The target was a GTP pyrophosphokinase from unclassified Bacillota, possibly a single domain of the protein.

Target sequence: MIELRFDLEDPWIKKAYELALNLHRGQVDKSGKPYIHHLIEVANQVEGRDAIMVALLHDAMEDQGVTTKFLQNQGFECNVIEAIVLLTKTGDDYISYIMKIKENPLARVVKIADMRHNSDLSRLKNISEKDIERKEKYTKSIQLLSD

Starting minibinder sequence: SSEEVENLIADVDAPIFQPGVNAEKAVAKLRKIIEEYPDADLKKIIEGYEKMVKKLEKNEKRTPEPNKEILRRRIEAAKELIKVLEEAKKKRNQ

Modelled complex:
Amino acid sequence: MIELRFDLEDPWIKKAYELALNLHRGQVDKSGKPYIHHLIEVANQVEGRDAIMVALLHDAMEDQGVTTKFLQNQGFECNVIEAIVLLTKTGDDYISYIMKIKENPLARVVKIADMRHNSDLSRLKNISEKDIERKEKYTKSIQLLSD
Amino acid sequence: SSEEVENLIADVDAPIFQPGVNAEKAVAKLRKIIEEYPDADLKKIIEGYEKMVKKLEKNEKRTPEPNKEILRRRIEAAKELIKVLEEAKKKRNQ
Repeated sequence: MIELRFDLEDPWIKKAYELALNLHRGQVDKSGKPYIHHLIEVANQVEGRDAIMVALLHDAMEDQGVTTKFLQNQGFECNVIEAIVLLTKTGDDYISYIMKIKENPLARVVKIADMRHNSDLSRLKNISEKDIERKEKYTKSIQLLSD
Repeated sequence: SSEEVENLIADVDAPIFQPGVNAEKAVAKLRKIIEEYPDADLKKIIEGYEKMVKKLEKNEKRTPEPNKEILRRRIEAAKELIKVLEEAKKKRNQ
């Protein structure tokens, strides 16, 4: 059903994929589909082993509360973990959050892909005023990250 | 050392994030750490699990049934770990 555009023969991509499956088991997106589909779509939009791994795990800390030490113990390298940390909200103001992501090439490309997928209104059964506002916000944020 | 305890705590977390949430295994691992490392900073470890619980609860609120069940089990496991740590912290102060 959903196509993988990344190589599961790479043992590190496979490790990230399997961890994401386990962490997000039972989680669904706004349209009721398995959350792993969102992670796969984001990973399909980026290139390179490290960017694919970050894409697959970018919500691990945000949604499941895993720690940097947990990710280190799983064997992920510090550059991958740093990108995931930047993608995890800390309560900072939104512009400050986006500007920190912009400074990290892995976090930046993953965030752009994430926002594009999240703002794709064709995925929603019913489009609310909030959904339209979110798409407008994300369009502006993608422009900031791309400049 | 503090780094040794942090690495062992990462092993405590692993049973929580397996498909079959195993709180008993996580608790057993944690009790060994508490016993073997009397200088472990239990307050810091509690704060870590409190952050985990907050993230899980936020996710659980936006997750429909029946998909909430695994999140509920993870939250319950993390809260049990906090309870164990609080009891140990209280005993060390006696």

All structures and effects described here came from computational prediction, and none was confirmed by experiment.

The first variant carried A14L, in helix 1 of the binder, where alanine only grazed target F70. With A14L in place, the target was predicted to be engaged better than by the starting design. Leucine rested against F70, while binder D13 also came into contact with that ring and the backbone of binder N7 hydrogen-bonded to target N73. The longer nonpolar side chain probably covered aromatic surface that alanine could hardly reach. This variant became the template, the design on which further substitutions were made.

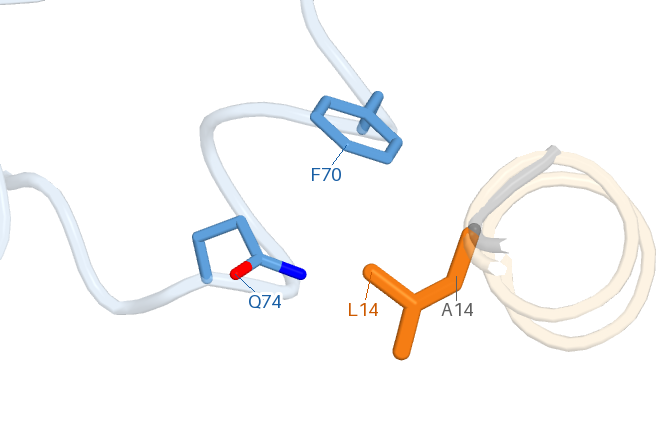
A14L near target F70 and Q74, with the old side chain in gray, the new one in orange and target residues in blue. Only one of the repeated predictions is pictured each time, with dashes for its possible hydrogen bonds; the description keeps to bonds found in a majority of the models.

L14I exchanged the leucine lying against target F70 for its isomer. The modelled binder was likely looser than the template, which was kept. Isoleucine made only marginal contact with target F70 and Q74. Because it branches closer to the backbone, it probably placed its bulk less well against the ring, suggesting that shape mattered as well as hydrophobicity.

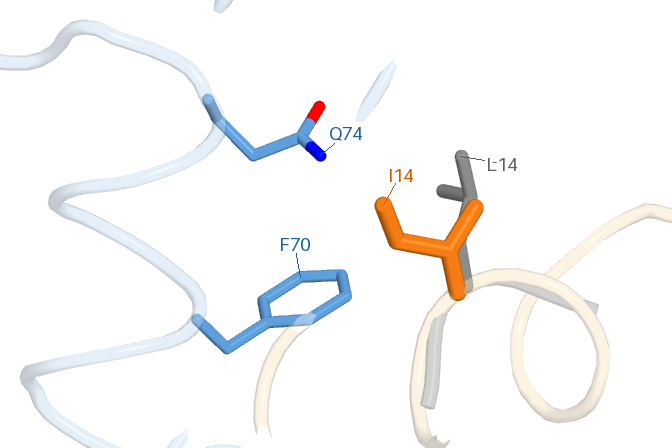
L14I with target F70 and Q74.

P19A/K55N/L56K altered the binder loop after helix 1 and two positions in helix 3. P19 had touched target N22 and R25, K55 had lain along target E62 and G65 and formed a salt bridge with E62, and L56 had contacted target Q64. In the prediction, the combination seemed to diminish affinity greatly. No reliable binding mode emerged. Removing a charge pair while placing a charge at a nonpolar contact could have contributed, but the individual effects could not be separated.

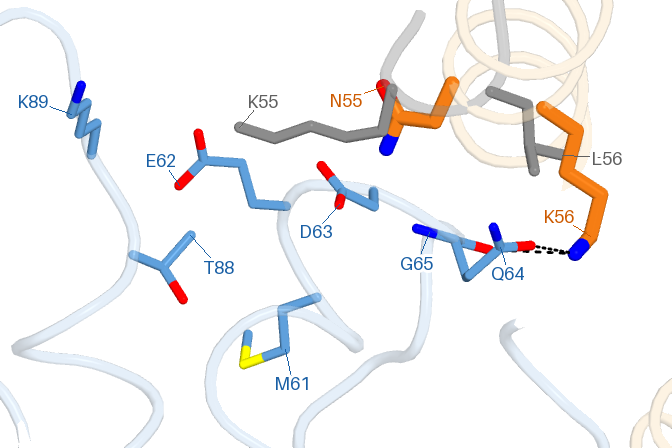
K55N and L56K beside target residues M61 to G65, T88 and K89.

K55S changed only the helix 3 lysine that paired with target E62 and touched target G65. Against the target, the K55S form was predicted to perform worse than the template, and it was not retained. Serine merely brushed target M61, E62, D63 and G65, and the salt bridge was gone. The position appeared to benefit from both the reach and the positive charge of lysine.

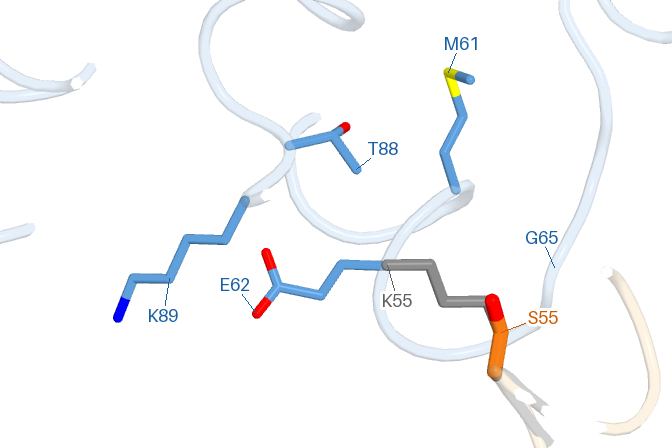
K55S with target M61, E62, G65, T88 and K89.

N67S shortened a residue in binder helix 4 that sat against G26 in a target loop. Under N67S, computed affinity for the target went down sharply. Serine nevertheless kept the contact with G26 and formed a hydrogen bond to its backbone. The contacts therefore did not explain the decline, and an added hydrogen bond was no guarantee of a better design.

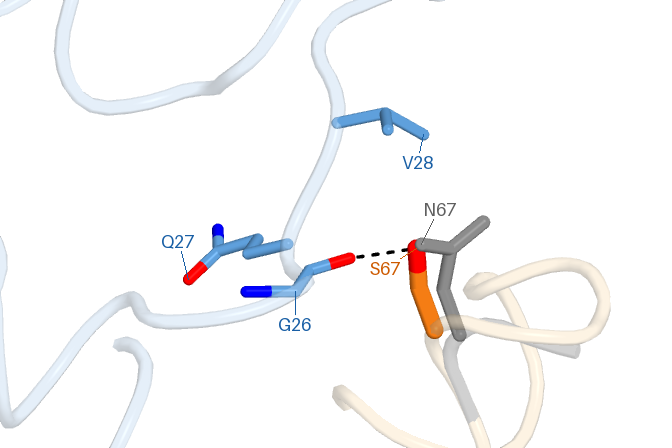
N67S beside target G26, Q27 and V28.

P64Y replaced the proline in the binder loop between helices 3 and 4, which rested on target V28. For this variant, predicted binding to the target deteriorated markedly. Tyrosine still touched V28, so no lost contact accounted for the result. Proline restricts backbone rotation, and it may have held the loop in a shape suited to the target.

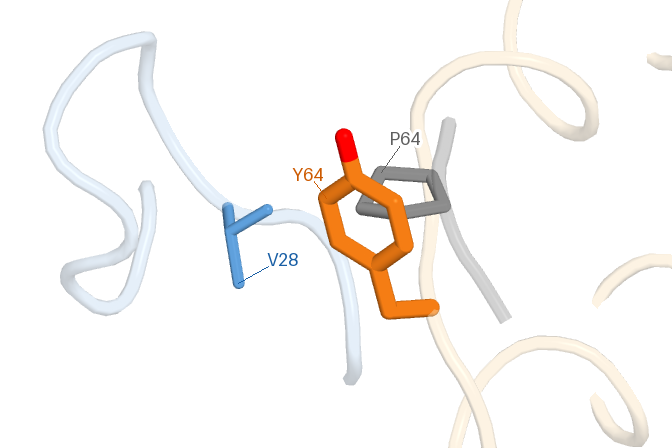
P64Y with target V28.

A10W/L14Y/M52Q introduced aromatic residues into helix 1 and an amide into helix 3. Binder A10 had fitted against target K69 and N73, L14 against target F70, and M52 against target G65. With these substitutions in place, the target was predicted to be engaged far worse than by the template. The binder could not be placed with confidence. Tryptophan may have crowded a site that had housed only a methyl group, although either of the other changes could also have been responsible.

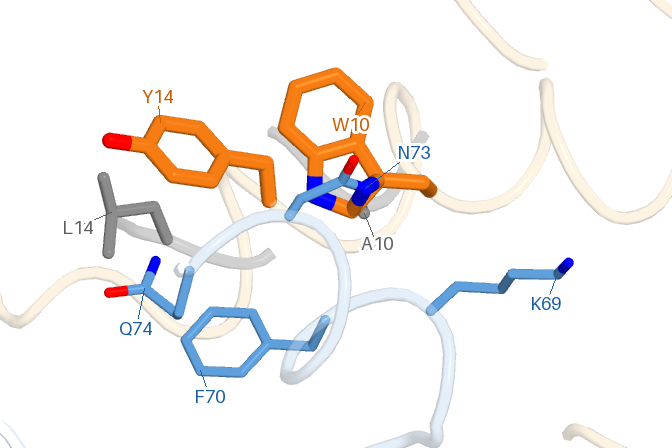
A10W and L14Y with target K69, F70, N73 and Q74.

N59A removed an amide from binder helix 3 that contacted target Q27 and D63 and hydrogen-bonded to the D63 backbone. The binder was computed to be much looser than the template, and its position on the target was uncertain. The alanine side chain cannot form hydrogen bonds, so the result suggested that the asparagine anchored helix 3 to the target main chain.

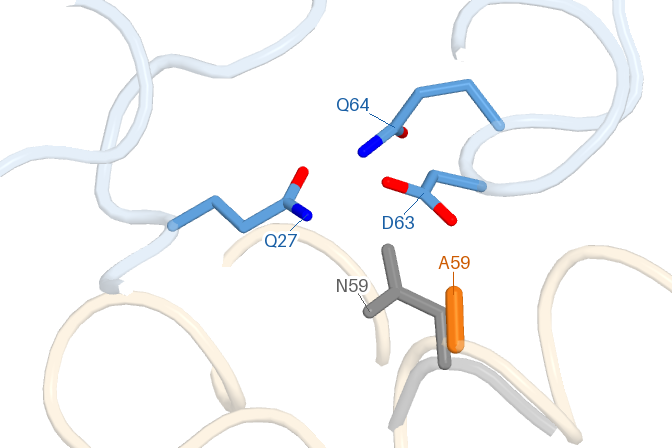
N59A, laid onto the earlier design's pose, with target Q27, D63 and Q64.

N59I put a nonpolar residue of similar size in place of the same asparagine, the partner of target Q27 and D63. This substitution seemed to diminish predicted affinity severely. Isoleucine touched D63 but lacked the hydrogen bond and the Q27 contact, and the interface shifted. Binder R62 gained a hydrogen bond to the target E62 backbone, and binder N67 touched target Q27 and bonded to the target V28 backbone. Meanwhile, binder N7, A10 and M52 lost their links to target N73, K69 and G65, respectively. Bulk apparently could not stand in for the amide.

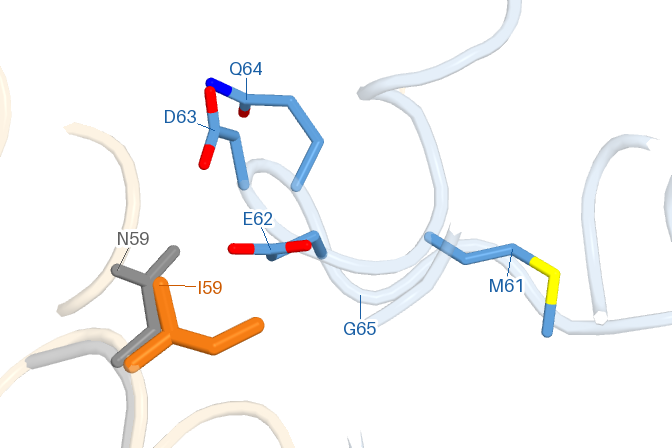
N59I, with the old binder laid onto the new pose, beside target residues M61 to G65.

F17L/N67M/R74L changed the end of binder helix 1 and two positions in helix 4. F17 had nestled among target L23, Q64, V66 and F70, and N67 had touched target G26. R74 had hydrogen-bonded to target Q64 and to the backbone of target N22 and L23. This form was predicted to perform far worse than the template and yielded no dependable complex. Leucine would fill less of the site at 17 and could not reproduce the hydrogen bonds at 74, but neither substitution was tested alone.

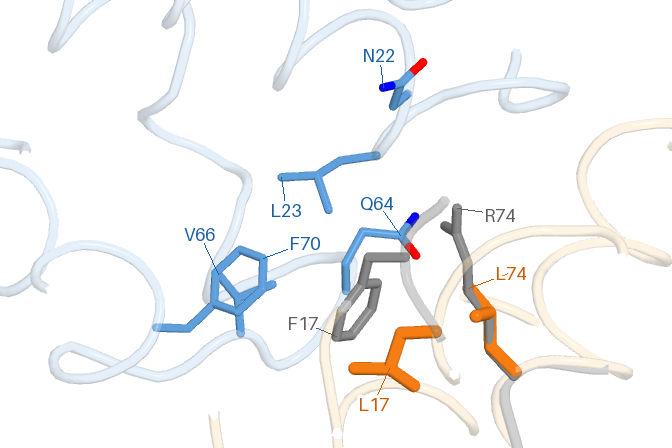
F17L and R74L, laid onto the earlier design's pose, with target N22, L23, Q64, V66 and F70.

N59A/N67K/R72K combined changes at binder N59, which contacted target Q27 and D63, and binder N67, which contacted target G26, with one at a helix 4 arginine that had no stable target partner. Under these substitutions, modelled affinity went down steeply, and no binding geometry could be trusted. N59A alone had produced a similar result, so the variant revealed little about either lysine.

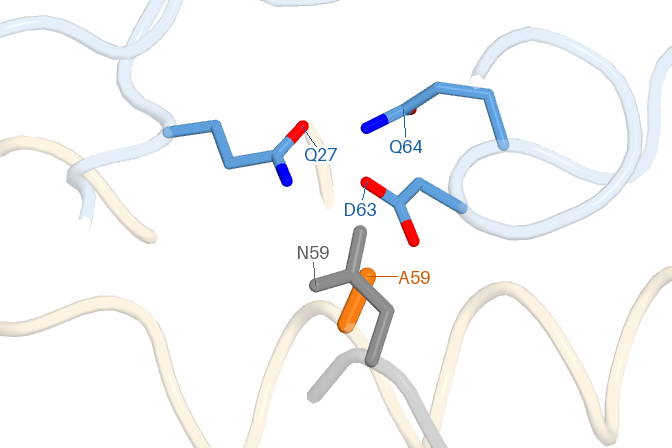
N59A with target Q27, D63 and Q64.

A10K lengthened the small helix 1 residue that sat against target K69 and N73. For this variant, binding was expected to deteriorate greatly. The prediction did not settle on a credible complex. Lysine may have been too large for the site, as was suspected for tryptophan, and its charge may also have been repelled by target K69.

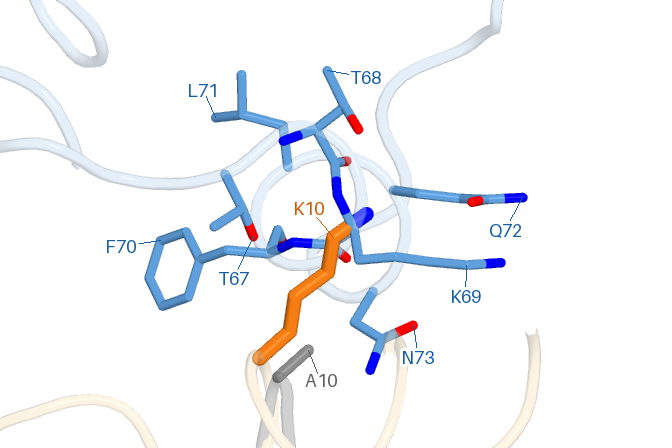
A10K, laid onto the earlier design's pose, with target residues T67 to N73.

K55F placed an aromatic ring in helix 3 where lysine had touched target G65 and paired with target E62. With K55F in place, the target was predicted to be engaged much worse than by the template, and the binder's placement was unreliable. Like serine and asparagine, phenylalanine could not form the salt bridge. Its rigid bulk beside an acidic residue may explain why the penalty exceeded that of K55S.

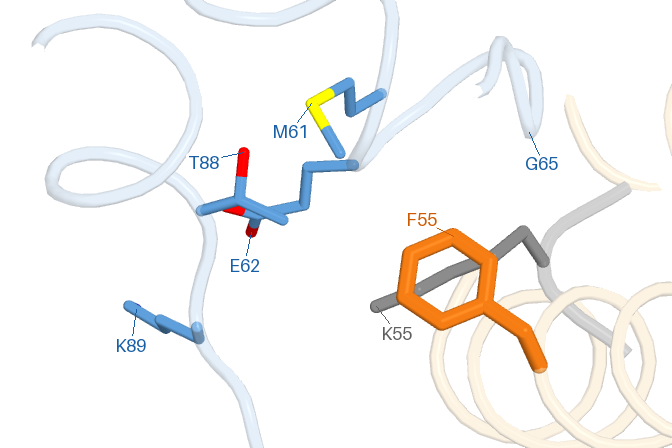
K55F with target M61, E62, G65, T88 and K89.

L14K/P19G/L71T altered binder helix 1, the following loop and helix 4. L14 had rested on target F70, P19 had touched target N22 and R25, and L71 had only skimmed target Q64. The modelled binder was likely tighter than the template. K14 hydrogen-bonded to target N73, the G19 backbone hydrogen-bonded to target R25, and T71 had no persistent target contact. Binder Q18 gained a hydrogen bond to target Q74, while the bond from the binder N7 backbone to target N73 disappeared. Lysine could reach a polar partner beside F70, and glycine may have freed the loop to make its new bonds, but no single substitution could be credited. This variant became the new template.

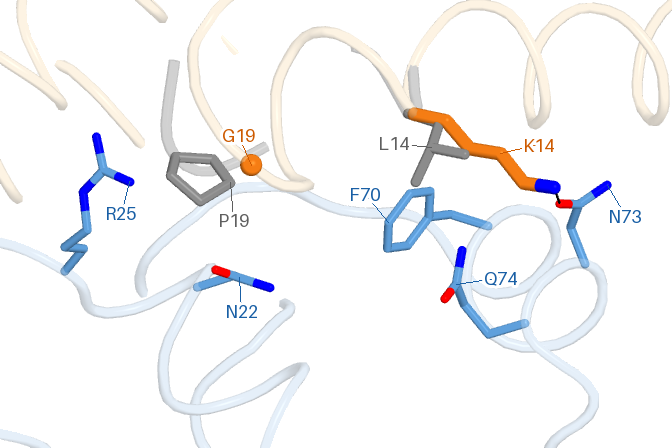
L14K and P19G with target N22, R25, F70, N73 and Q74.

K14A/G19P/N59A restored the starting residues at binder positions 14 and 19 and truncated N59. In the template, K14 bonded to target N73, the G19 backbone bonded to target R25, and N59 touched target Q27 and bonded to the target D63 backbone. The combination seemed to diminish computed affinity greatly. A14 only grazed target F70 and Q74, P19 touched target N22, and A59 scarcely reached target D63 and Q64. Binder D13 and Q18 lost their links to target F70 and Q74, and binder K58 lost its salt bridge to target E62. New contacts from the binder F17 backbone to target N22 and from binder T63 to target G26 did not compensate. Given the earlier effect of N59A, the decline could not be assigned to the reversions.

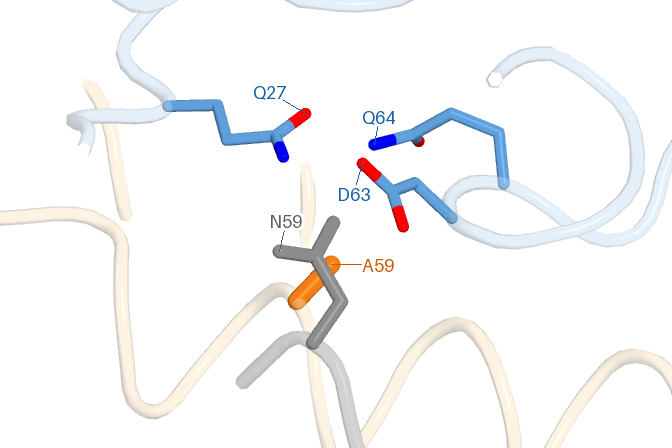
N59A beside target Q27, D63 and Q64.

L56N/R62D/P64F changed binder helix 3 and the loop after it. L56 had contacted target Q64, R62 had formed a salt bridge with target D63, and P64 had rested on target V28. This form was predicted to perform far worse than the template, with no well-defined binding mode. Aspartate at 62 would face a like charge, and an aromatic residue at 64 had already fared poorly in P64Y. Either could have contributed, as could the loss of leucine.

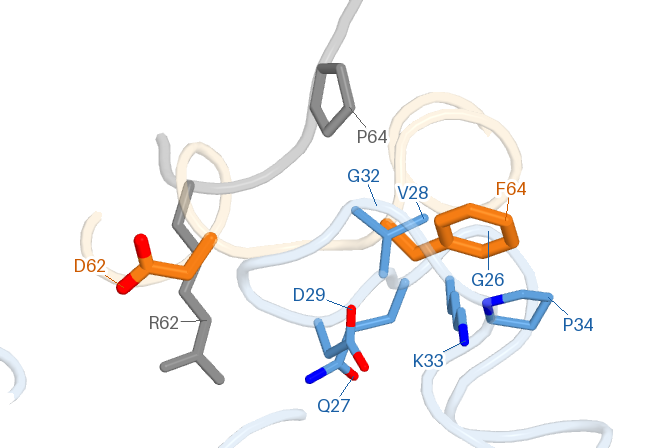
R62D and P64F, laid onto the earlier design's pose, with target residues G26 to D29 and G32 to P34.

N59R introduced a long, positive side chain where asparagine touched target Q27 and bonded to the target D63 backbone. Under N59R, predicted affinity went down drastically, and no convincing complex was obtained. Arginine can donate hydrogen bonds and the nearby target surface was acidic, but it was probably too long to reproduce the asparagine geometry. Together with N59A and N59I, this pointed to a need for both compact size and polarity.

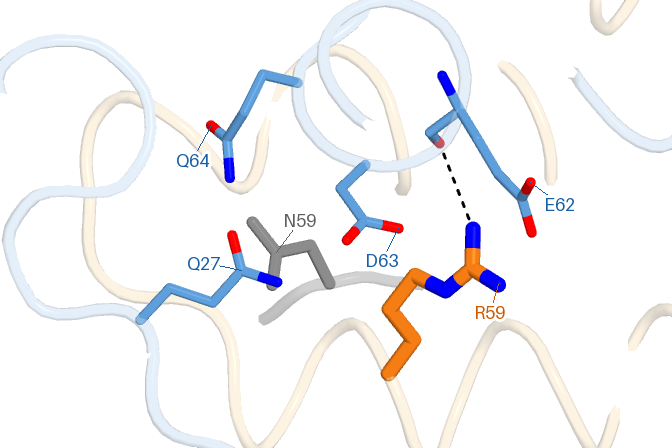
N59R with target Q27, E62, D63 and Q64.

The best design overall was therefore the L14K/P19G/L71T variant, which differed from the start by A14K/P19G/L71T. It was predicted to bind far better than the starting design, and its interface was modelled with confidence.

Final sequence: SSEEVENLIADVDKPIFQGGVNAEKAVAKLRKIIEEYPDADLKKIIEGYEKMVKKLEKNEKRTPEPNKEITRRRIEAAKELIKVLEEAKKKRNQ

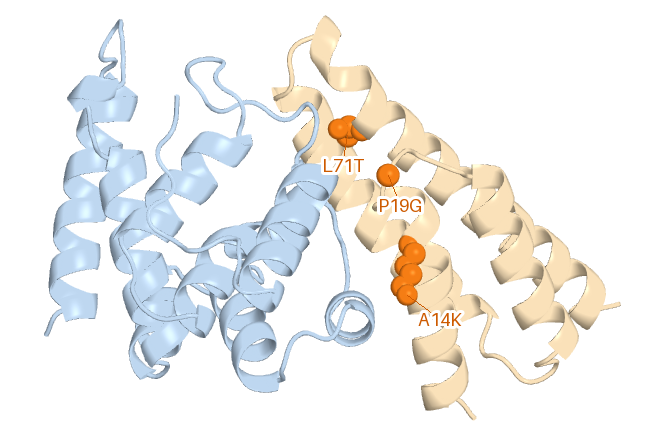
The whole final complex, with the target in pale blue, the binder in pale orange and side chains that differ from the start as orange spheres.

Overall, the predictions favored a binder that met the acidic patch at target E62 and D63 with a compact amide at position 59, bonded to the D63 backbone, and a lysine at 55. Binder K58 and R62 added salt bridges to the same patch, although neither was tested alone. Along the target helix bearing K69, F70 and N73, the preference was for a small residue at binder position 10, with binder E3 pairing with K69 in the final model. Position 14 did well with leucine against F70, or with lysine reaching N73 when accompanied by G19 and T71. At the target loop from G26 to V28, the predictions favored binder P64 and N67, for reasons the contacts left unclear. Binder F17, M52, L56 and R74 also carried the interface, but were changed only in combinations, so their apparent need for aromatic, nonpolar or hydrogen-bonding side chains remained an inference.

The predictions argued against large or positive residues at binder position 10, isoleucine in place of leucine at 14, loss of the charge at 55, aromatic residues at 64, shortening to serine at 67, and every replacement tried for N59.